Target, NAD(P)H:quinone oxidoreductase: MKFIAYTSLLHADTSPLGLADEHIETEKMLADSGIVYTLLRNGWYSENYLASAPAALEHGVFIGAAGDGKIASATRADYAAAAARVISEAGHEGKVYELAGDSAWTLTQLAAELTKQSGKQVTYQNLSEADFAAALKSVGLPDGLADMLADSDVGASKGGLFDNSKTLSKLIGRPTTTLAESVSHLFNVNN

Starting antibody Fv (numbered sequentially along each chain, with H: for heavy, L: for light and no prefix for the target): VH: QVQLVQSGSELKKPGASVKVSCKASGYTNPLNSINWVRQAPGQGLEWMGWIWVLDGRPTYAQGFTGRFVFSLDTSVSTAYLQISSLKAEDTAVYYCARGRAKLISRFVIIQGMAVWGQGTTVTVSS VL: DIQMTQSPSTLSASVGDRVTITCRASQSISDYLAWYQQKPGKAPKLLIYKASTLESGVPSRFSGSGSGTEFTLTISSLQPDDFATYYCQQYYPRRSTFGQGTKLEIK

The predicted pose of the binder on its target:
């Protein structure tokens, strides 16, 4: 009857992100289990970058360690729609889906989009992994979380969050939500 | 609490160099900046630029991109302003000031320059 | 660079007066504006940041208002300790500029 749909990480088997290690371990356990399964290897949520932006746009600078890395994010709703299709429709048994947004962007391009839509100048300042982790810790983030966020940005700088297959949009039968749409929604939530 | 203590007054001849130090005592937030502000005799405040403590990268105001160099020595919590090829018009009081910054997620929040050094008078006379 | 213009350049007033100092930016700076007080021979003292937020320890007779390009510093009842030079500073977003200053003198 049923199979397991497991949410993993985009390109987990080749990912430079340290987060991939736990996902690969789980994928291996599923492979050894004899259970029929489907892997949803999700890219990054657009909300990971945007949730705090309205409060912080007043100051016009954000930081990270992703360099010029291209990020093909999608919204939580986009990823949820894919999961719903996989669970509710036949034909997904034993598949591995690399899920990411239809278009990729850099953190510099995110800053440009925020500037365009807010009318406030926003810039991205790139830091080393160590300096980004130190900044996060200096405001009280737990060491493990700060290190994981810094590692993930560096992984993005190495292409770890890039994918151009269009698998997510094909699976959900519509284009994924663009950066411009996500930023627009950010400014219109309380309207 | 944080204090900024600057090096003592300097008397220099044209063409010489000077290096003003600014030592932070007490704890510091690595997100803060050290700003340099010039005030010539009888004149207003002039922002020269800043250096971000975390990455050591300076930003210079227009007109200060040549002979003026900001640097940090984090091992002794000290920022430096070096002025080369001194001119008479460099005669001024030079202040360092700590720019306060916080994060919300990864967005930097700037809250002004709340902590100032006492100033260093540099006099350039021929 | 963003220019900051203060007015007036010099202001004469008496103890007890309400005093207003104006600062205009050459382009919008949202609310990224600070006000400083400086007495002769002393370092500047931060009074107000983010246009209207009073720095800790600053008397409540000081207030700031404005956004965009027009900003004011108000002293509601001038005290003898308030005779000084006042500067506005824009800090939007990575660069800063001071106004030329307003000298507040006893009348």
């Amino acid at each position: 009857m049923k199979f397991i749909a497991y949410t993993s990480l985009l390109h987990a088997d080749t990912s430079p992100l340290g987060l991939a290690d736990e996902h690969i371990e789980t994928e291996k356990m599923l492979a050894d289990s004899g259970i029929v399964y489907t892997l949803l290897r999700n890219g990054w949520y657009s909300e990971n970058y945007l949730a705090s932006a309205p409060a912080a746009l007043e100051h016009g600078v954000f930081i990270g360690a992703a360099g010029d890395g291209k990020i093909a994010s999608a919204t939580r709703a986009d990823y949820a729609a894919a999961a719903a299709r996989v669970i509710s429709e036949a034909g997904h048994e034993g598949k591995v889906y690399e899920l990411a947004g239809d278009s990729a962007w850099t953190l510099t391009q995110l800053a440009a989009e925020l500037t365009k839509q807010s009318g406030k100048q926003v810039t991205y300042q790139n830091l080393s992994e160590a300096d980004f982790a130190a900044a996060l810790k200096s405001v009280g983030l737990p060491d493990g979380l700060a290190d994981m966020l810094a590692d993930s940005d560096v992984g993005a700088s190495k292409g770890g969050l890039f994918d151009n297959s269009k698998t997510l949009s094909k699976l959900i039968g519509r284009p994924t939500t663009t950066l411009a749409e996500s930023v627009s929604h950010l400014f219109n939530v309380n309207n | 609490q944080v204090q900024l203590v600057q090096s003592g007054s300097e008397l220099k001849k044209p063409g010489a160099s000077v290096k003003v130090s600014c030592k932070a005592s007490g704890y510091t937030n690595p997100l803060n900046s050290i700003n340099w502000v010039r005030q010539a005799p009888g004149q207003g405040l002039e922002w020269m630029g800043w250096i971000w403590v975390l990455d050591g990268r300076p930003t210079y105001a227009q007109g200060f991109t040549g002979r003026f160099v900001f640097s940090l020595d984090t091992s002794v919590s000290t920022a430096y302003l070096q002025i080369s090829s001194l001119k008479a018009e460099d005669t001024a009081v030079y202040y360092c000031a700590r720019g306060r910054a916080k994060l919300i997620s990864r967005f930097v929040i700037i809250q002004g320059m709340a902590v100032w050094g006492q100033g260093t008078t540099v006099t350039v006379s021929s | 660079d963003i220019q900051m213009t203060q007015s007036p350049s010099t202001l004469s007033a008496s103890v007890g007066d309400r005093v207003t100092i104006t600062c205009r930016a050459s382009q919008s700076i949202s609310d990224y504006l600070a006000w400083y007080q400086q007495k002769p021979g002393k370092a500047p003292k931060l009074l107000i940041y983010k246009a209207s937020t009073l720095e800790s320890g600053v008397p409540s007779r000081f207030s700031g208002s404005g956004s965009g390009t027009e900003f004011t510093l108000t002293i509601s009842s001038l005290q003898p300790d308030d005779f000084a030079t006042y500067y506005c500073q824009q800090y939007y977003p990575r660069r800063s500029t001071f106004g030329q200053g307003t000298k507040l003198e006893i009348k």

All structures and binding outcomes here come from computed models of the complex, not from measurements.

## Step 1

H:Arg57 grazes Gln125, and H:Ile109 rests against His59. How does a variant with H:Arg57Glu and H:Ile109Val fare against the starting design?

Prediction: It fares better and becomes the current lead. H:Val109 contacts Glu58 and His59, H:Ile110 and L:Tyr91 also meet His59, and H:Glu57 has no lasting contact. The smaller valine may let its neighbours settle around His59, though neither substitution is tested alone.

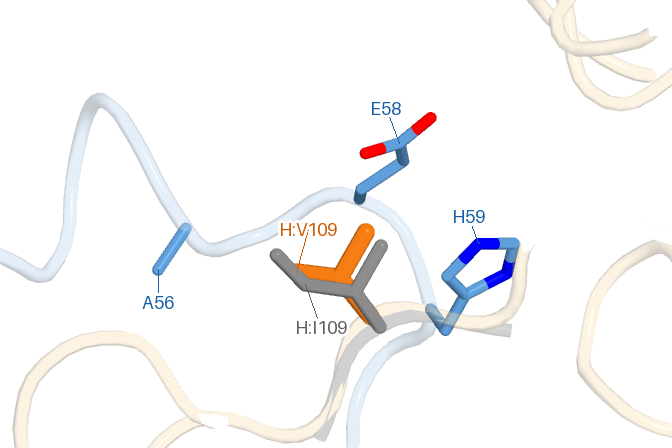
H:Ile109Val, with the old side chain gray, the new one orange, and target residues Ala56, Glu58 and His59 blue. Here and below, any dashes link polar atoms that lie close in one sampled model; the description keeps to bonds found in a majority of the models.

## Step 2

H:Pro30 touches Ser138, H:Val108 lies against Val61 and pairs with its backbone, and L:Tyr92 brushes Lys120 and Gln121. What is the verdict on H:Pro30Tyr, H:Val108Tyr and L:Tyr92Asn?

Prediction: Unfavorable, with much weaker binding expected, so the current lead stays. The variant cannot be placed reliably. Tyrosine at H:108 might crowd the backbone pairing.

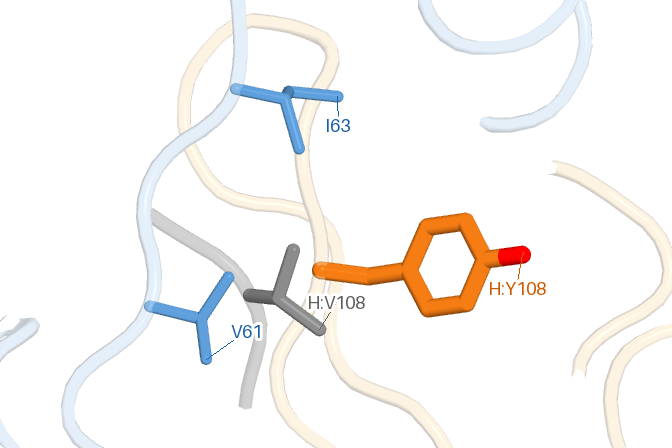
H:Val108Tyr near Val61 and Ile63, overlaid on the earlier design's pose.

## Step 3

H:Trp52 touches Gln125, H:Asp55 hydrogen-bonds to it, and H:Lys102 has no stable partner. H:Phe107 contacts Ala53, Ala56, Leu57, Phe62 and Leu114. With H:Trp52Tyr, H:Asp55Ser, H:Lys102Thr and H:Phe107Ala, is binding predicted to drop?

Prediction: No, it is predicted to rise, and all four are kept. The pose shifts: H:Tyr52 meets Val61, H:Ser55 grazes Gln125, H:Thr102 grazes Val139, and H:Ala107 sits on Ala55 and Ala56. H:Ile104 gains Ala55 and H:Ser105 gains Ser52, while H:Ile110 releases His59. Alanine may let the loop lie closer along this target helix.

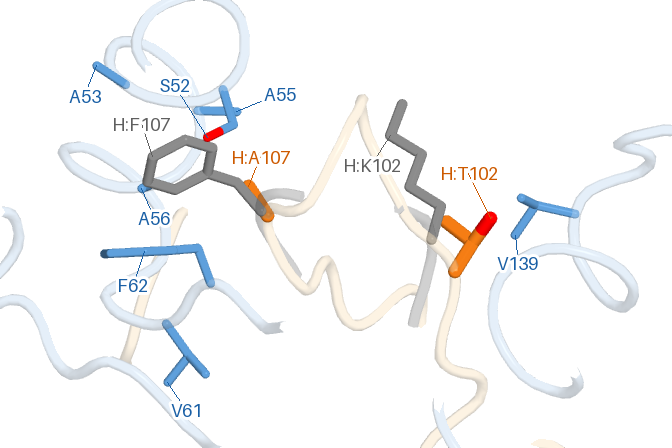
H:Phe107Ala and H:Lys102Thr with Ser52, Ala55, Ala56, Phe62 and Val139.

## Step 4

L:Pro93 lies against Glu58 and His59, while H:Ser33 and L:Ser96 make no lasting contact. How do H:Ser33Val, L:Pro93Thr and L:Ser96Phe affect the modelled favorability of binding?

Prediction: It goes up greatly, and all three join the current lead. L:Phe96 presses on His59, L:Thr93 only brushes Glu58 and His59, and H:Val33 remains unengaged. The backbones of H:Ile110 and L:Tyr91 gain hydrogen bonds to His59. The new aromatic ring plausibly helps enclose that histidine.

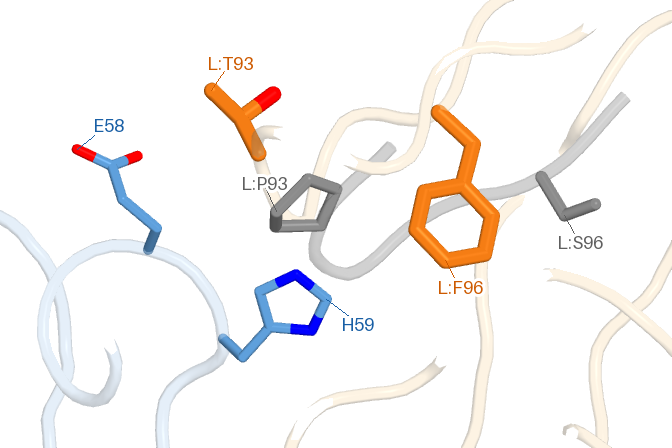
L:Pro93Thr and L:Ser96Phe beside Glu58 and His59.

## Step 5

H:Leu103 contacts Ile63, Ala135, Leu136 and Val139. H:Arg106 touches Tyr49, hydrogen-bonds to the Ile63 backbone and forms a salt bridge with Asp153. H:Val109 and the H:Ile110 backbone engage His59. How do H:Leu103Val, H:Arg106Ile, H:Val109Gly and H:Ile110Arg fare against the current lead?

Prediction: They fare far worse and are dropped. No dependable pose emerges. Isoleucine cannot form the salt bridge, and valine may fall short of the hydrophobic patch.

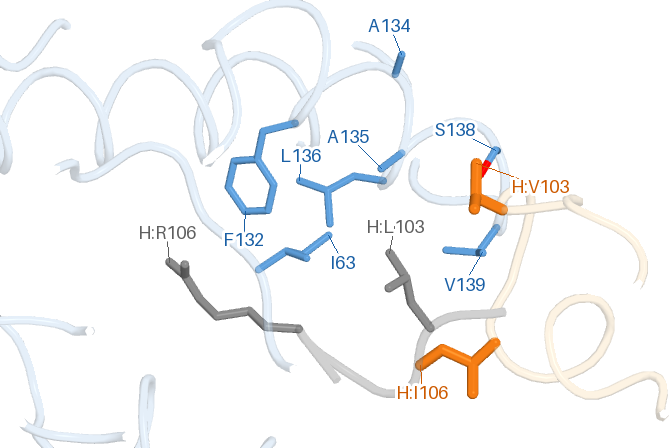
H:Arg106Ile and H:Leu103Val near Ile63, Ala135, Leu136 and Val139, overlaid on the earlier pose.

## Step 6

H:Leu31 lies against Ile63 and Leu127, and H:Arg106 still holds Tyr49, Ile63 and Asp153. What is the verdict on H:Leu31Asp with H:Arg106Asn?

Prediction: Unfavorable, with much weaker computed binding, and neither is kept. The geometry is uncertain, but placing a charge against hydrophobic residues and removing the partner of Asp153 could both be costly.

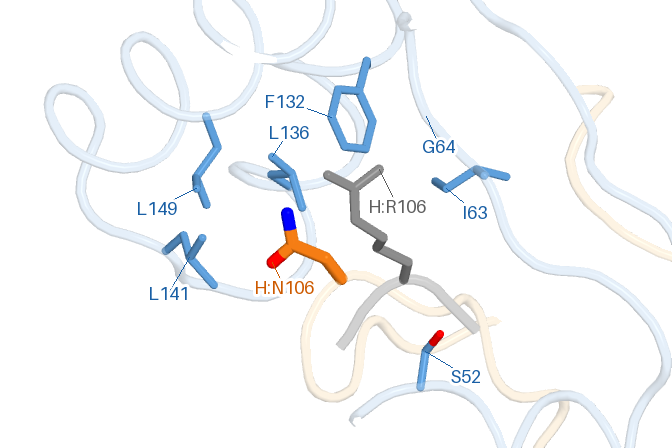
H:Arg106Asn near Ser52, Ile63 and Phe132, overlaid on the earlier pose.

## Step 7

H:Val109 rests on His59, and L:Tyr92 skims Glu58 and His59. Assuming H:Val109Tyr and L:Tyr92Phe are introduced, is binding predicted to drop?

Prediction: Yes, steeply, so the current lead stands. The model finds no convincing arrangement. Tyrosine at H:109 may be too bulky for the space beside His59.

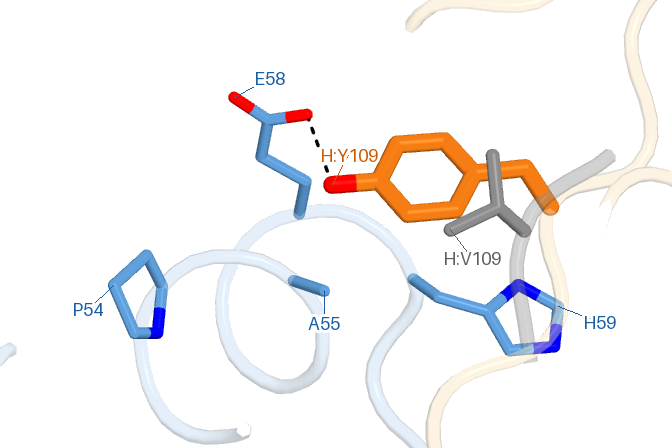
H:Val109Tyr with Pro54, Ala55, Glu58 and His59.

## Step 8

H:Thr102 grazes Val139, and H:Ala107 sits against Ser52, Ala55 and Ala56. How do H:Thr102Tyr and H:Ala107Leu affect the computed favorability of binding?

Prediction: It falls sharply, and both are discarded. The new contacts cannot be trusted. Both side chains grow, and leucine may push the loop off the target helix.

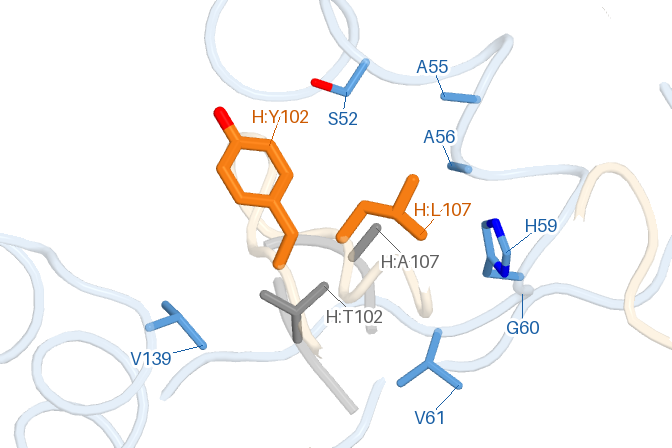
H:Ala107Leu and H:Thr102Tyr with Ser52, Ala55, Ala56 and Val139.

## Step 9

H:Tyr52 and H:Val108 contact Val61, and the H:Ile110 backbone bonds to His59. L:Arg94 lies on Glu58 and His59 and hydrogen-bonds to the backbones of Leu57, Glu58 and Gln121. How do H:Tyr52Trp, H:Val108Met, H:Ile110His and L:Arg94Gln fare against the current lead?

Prediction: They fare much worse and are not kept. H:Trp52 reaches Ile63, Gln125 and Leu127, H:Met108 retains only its backbone pairing with Val61, and H:His110 disengages. L:Gln94 bonds to the His59 backbone and touches Val61. Losing the arginine's hydrogen bonds probably contributes.

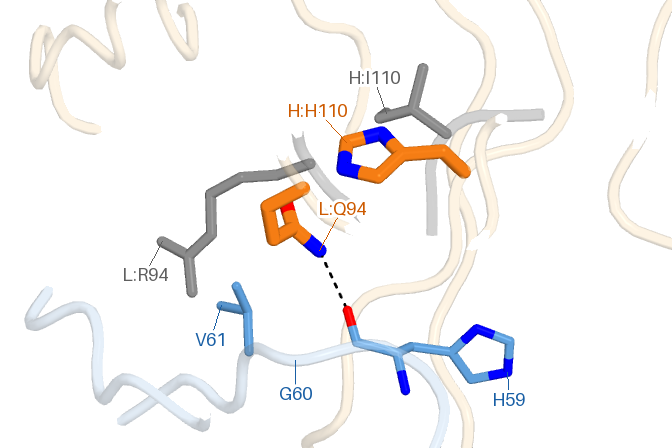
L:Arg94Gln and H:Ile110His near His59, Gly60 and Val61, with the old binder overlaid on the new pose.

## Step 10

H:Glu57 has no stable partner, H:Thr102 brushes Val139, and H:Ile110 bonds to His59 through its backbone. What is the verdict on H:Glu57Arg, H:Thr102Lys and H:Ile110Pro?

Prediction: Unfavorable, with far weaker binding expected, so the current lead remains. No reliable complex results. Two substitutions restore starting residues, while proline removes a backbone NH and may distort the loop beside His59.

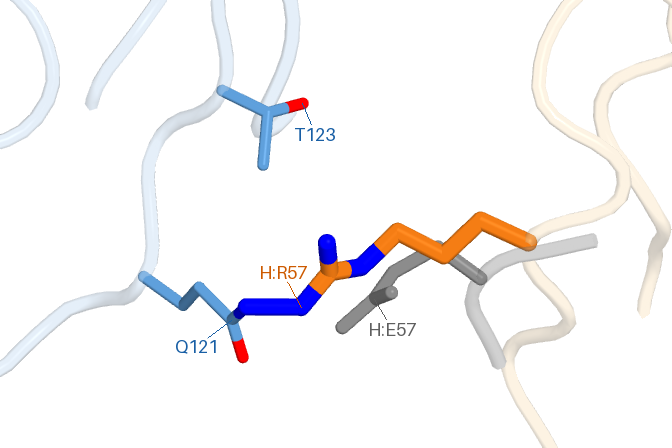
H:Glu57Arg with Gln121 and Thr123.

## Step 11

H:Tyr52 leans on Val61, and L:Arg94 bonds to the backbones of Leu57, Glu58 and Gln121. With H:Tyr52Val and L:Arg94Asn, is binding predicted to drop?

Prediction: Yes, by a wide margin, and neither carries forward. The pose is unresolved. Asparagine is probably too short to span the backbone groups that arginine reaches, although the smaller H:52 may also matter.

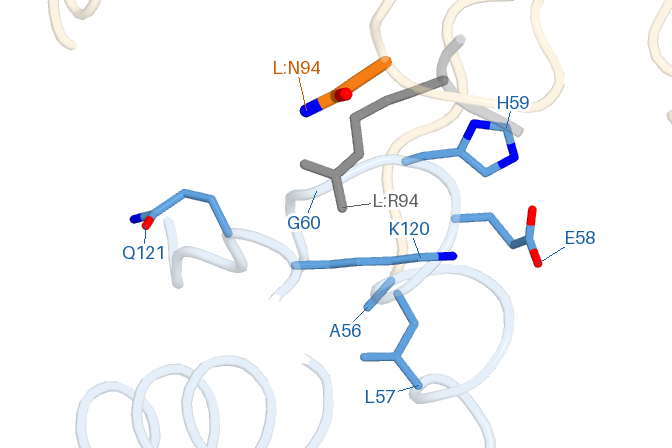
L:Arg94Asn with Leu57, Glu58, His59 and Gln121.

## Step 12

H:Trp50 skims His59, and H:Val108 meets Val61 through both side chain and backbone. How do H:Trp50His and H:Val108Gln affect the modelled favorability of binding?

Prediction: It goes down greatly, leaving the current lead unchanged. No placement is convincing. Polar glutamine may suit the hydrophobic Val61 poorly, and losing tryptophan could disturb the antibody's own packing.

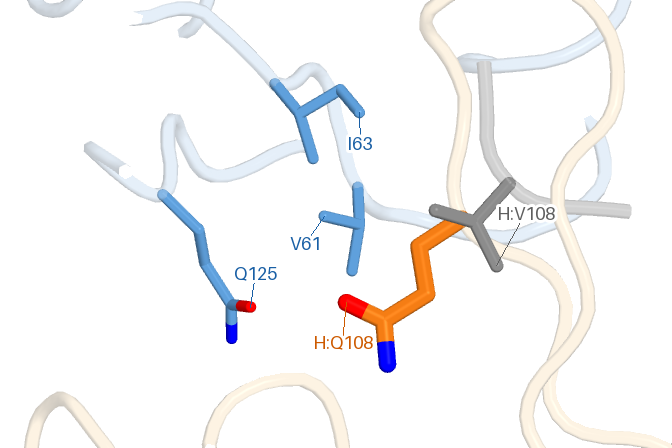
H:Val108Gln with Val61, Ile63 and Gln125.

## Step 13

H:Ile104 rests on Ala55, and L:Tyr92 lightly touches Glu58 and His59. How do H:Ile104Glu and L:Tyr92Arg fare against the current lead?

Prediction: They fare better and are both kept. H:Glu104 still contacts Ala55, and L:Arg92 lies against Glu58. H:Leu31 trades Leu127 for Ala135, and H:Tyr52 leaves Val61. A positive charge near Glu58 may help, though no salt bridge appears.

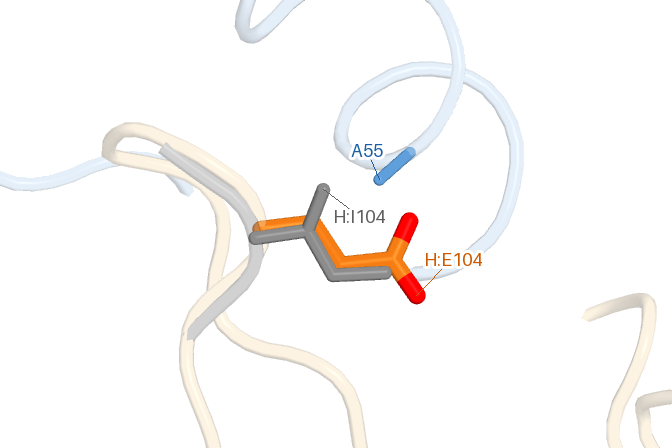
H:Ile104Glu beside Ala55.

## Step 14

H:Leu54 contacts Gln125 and Leu127, and H:Ser105 contacts Ala51 and Ser52. What is the verdict on H:Leu54Val with H:Ser105Gly?

Prediction: Unfavorable, with much weaker modelled binding, so both are dropped. H:Val54 keeps only Leu127, and H:Gly105 just grazes Ser52. H:Ile110 and L:Tyr91 lose their bonds to His59, although L:Arg92 gains one. Trimming both side chains may loosen the fit.

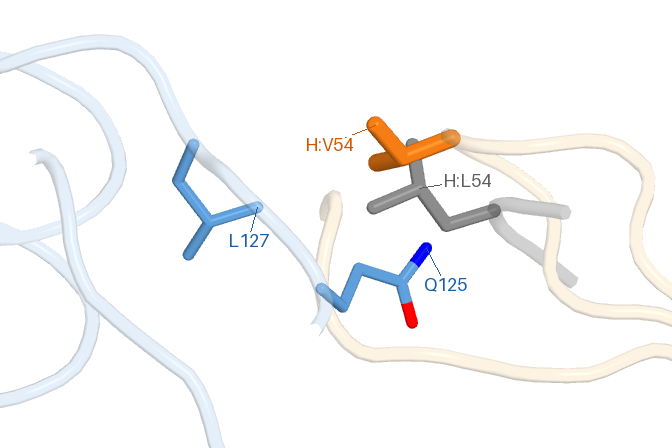
H:Leu54Val with Gln125 and Leu127.

## Step 15

H:Pro30 now has no lasting contact, H:Ser55 brushes Gln125, and H:Ser105 sits on Ala51 and Ser52. With H:Pro30Ile, H:Ser55Asn and H:Ser105Gly, is binding predicted to drop?

Prediction: Yes, sharply, and the current lead holds. H:Ile30 reaches Asp131, and H:Asn55 skims Val61, Thr123 and Gln125, but H:Gly105 again only grazes Ser52. Shared with the previous step, the flexible glycine is a likely cause, though it is never tested alone.

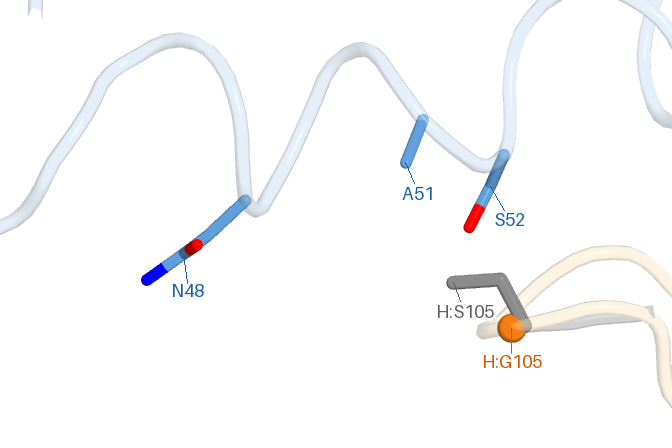
H:Ser105Gly with Asn48, Ala51 and Ser52.

## Step 16

The backbones of H:Val108 and H:Ile110 bond to Val61 and His59 respectively. H:Val109 brushes Ala55 and His59, and L:Thr93 brushes Glu58 and His59. How do H:Val108Phe, H:Val109Thr, H:Ile110His and L:Thr93Ala affect the computed favorability of binding?

Prediction: It falls steeply, and none is kept. With no trustworthy pose, contacts cannot explain the loss. Changing three consecutive residues may disrupt the loop's backbone bonds.

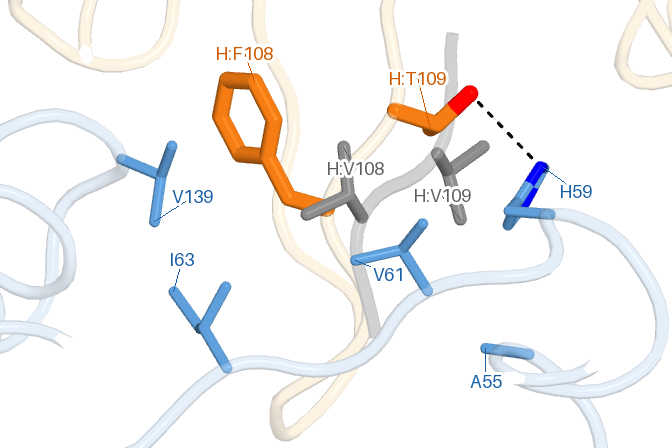
H:Val108Phe and H:Val109Thr with Ala55, His59, Val61 and Ile63.

## What the predictions favor

The best design combines steps 1, 3, 4 and 13, has a confidently modelled interface and is predicted to bind far better than the start: VH: QVQLVQSGSELKKPGASVKVSCKASGYTNPLNVINWVRQAPGQGLEWMGWIYVLSGEPTYAQGFTGRFVFSLDTSVSTAYLQISSLKAEDTAVYYCARGRATLESRAVVIQGMAVWGQGTTVTVSS VL: DIQMTQSPSTLSASVGDRVTITCRASQSISDYLAWYQQKPGKAPKLLIYKASTLESGVPSRFSGSGSGTEFTLTISSLQPDDFATYYCQQYRTRRFTFGQGTKLEIK

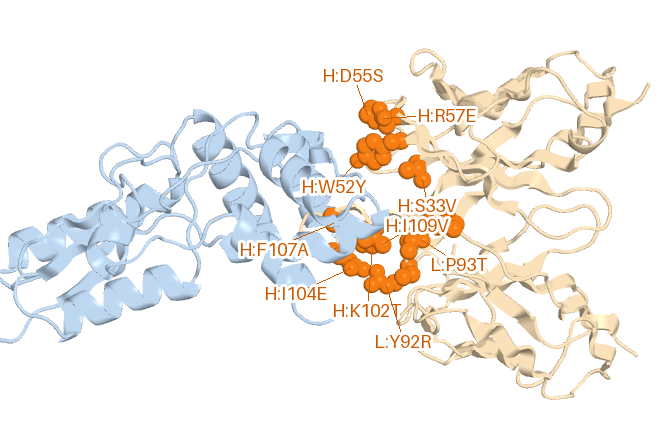
The final complex, with the target pale blue, the binder pale orange and side chains that differ from the start as orange spheres.

Because substitutions always come in groups, preferences at single positions are inferences. The predictions favor a third heavy-chain loop that pairs its backbone with the target strand, H:Arg106 with Ile63 and H:Val108 with Val61, while the arginine's charge meets Asp153. Small H:Ser105 and H:Ala107 suit the helix from Ala51 to Ala56. Leucines at H:31, H:54 and H:103 cover the hydrophobic surface of Ile63, Leu127, Ala135, Leu136 and Val139.

Around Glu58 and His59, the models favor compact H:Val109, aromatic L:Phe96, backbone hydrogen bonds from H:Ile110 and L:Tyr91, and long, positive arginines at L:92 and L:94.

They disfavor variants that replace H:Arg106, H:Ile110 or L:Arg94, enlarge H:107 through H:109, put a negative charge at H:31, or reduce H:105 to glycine.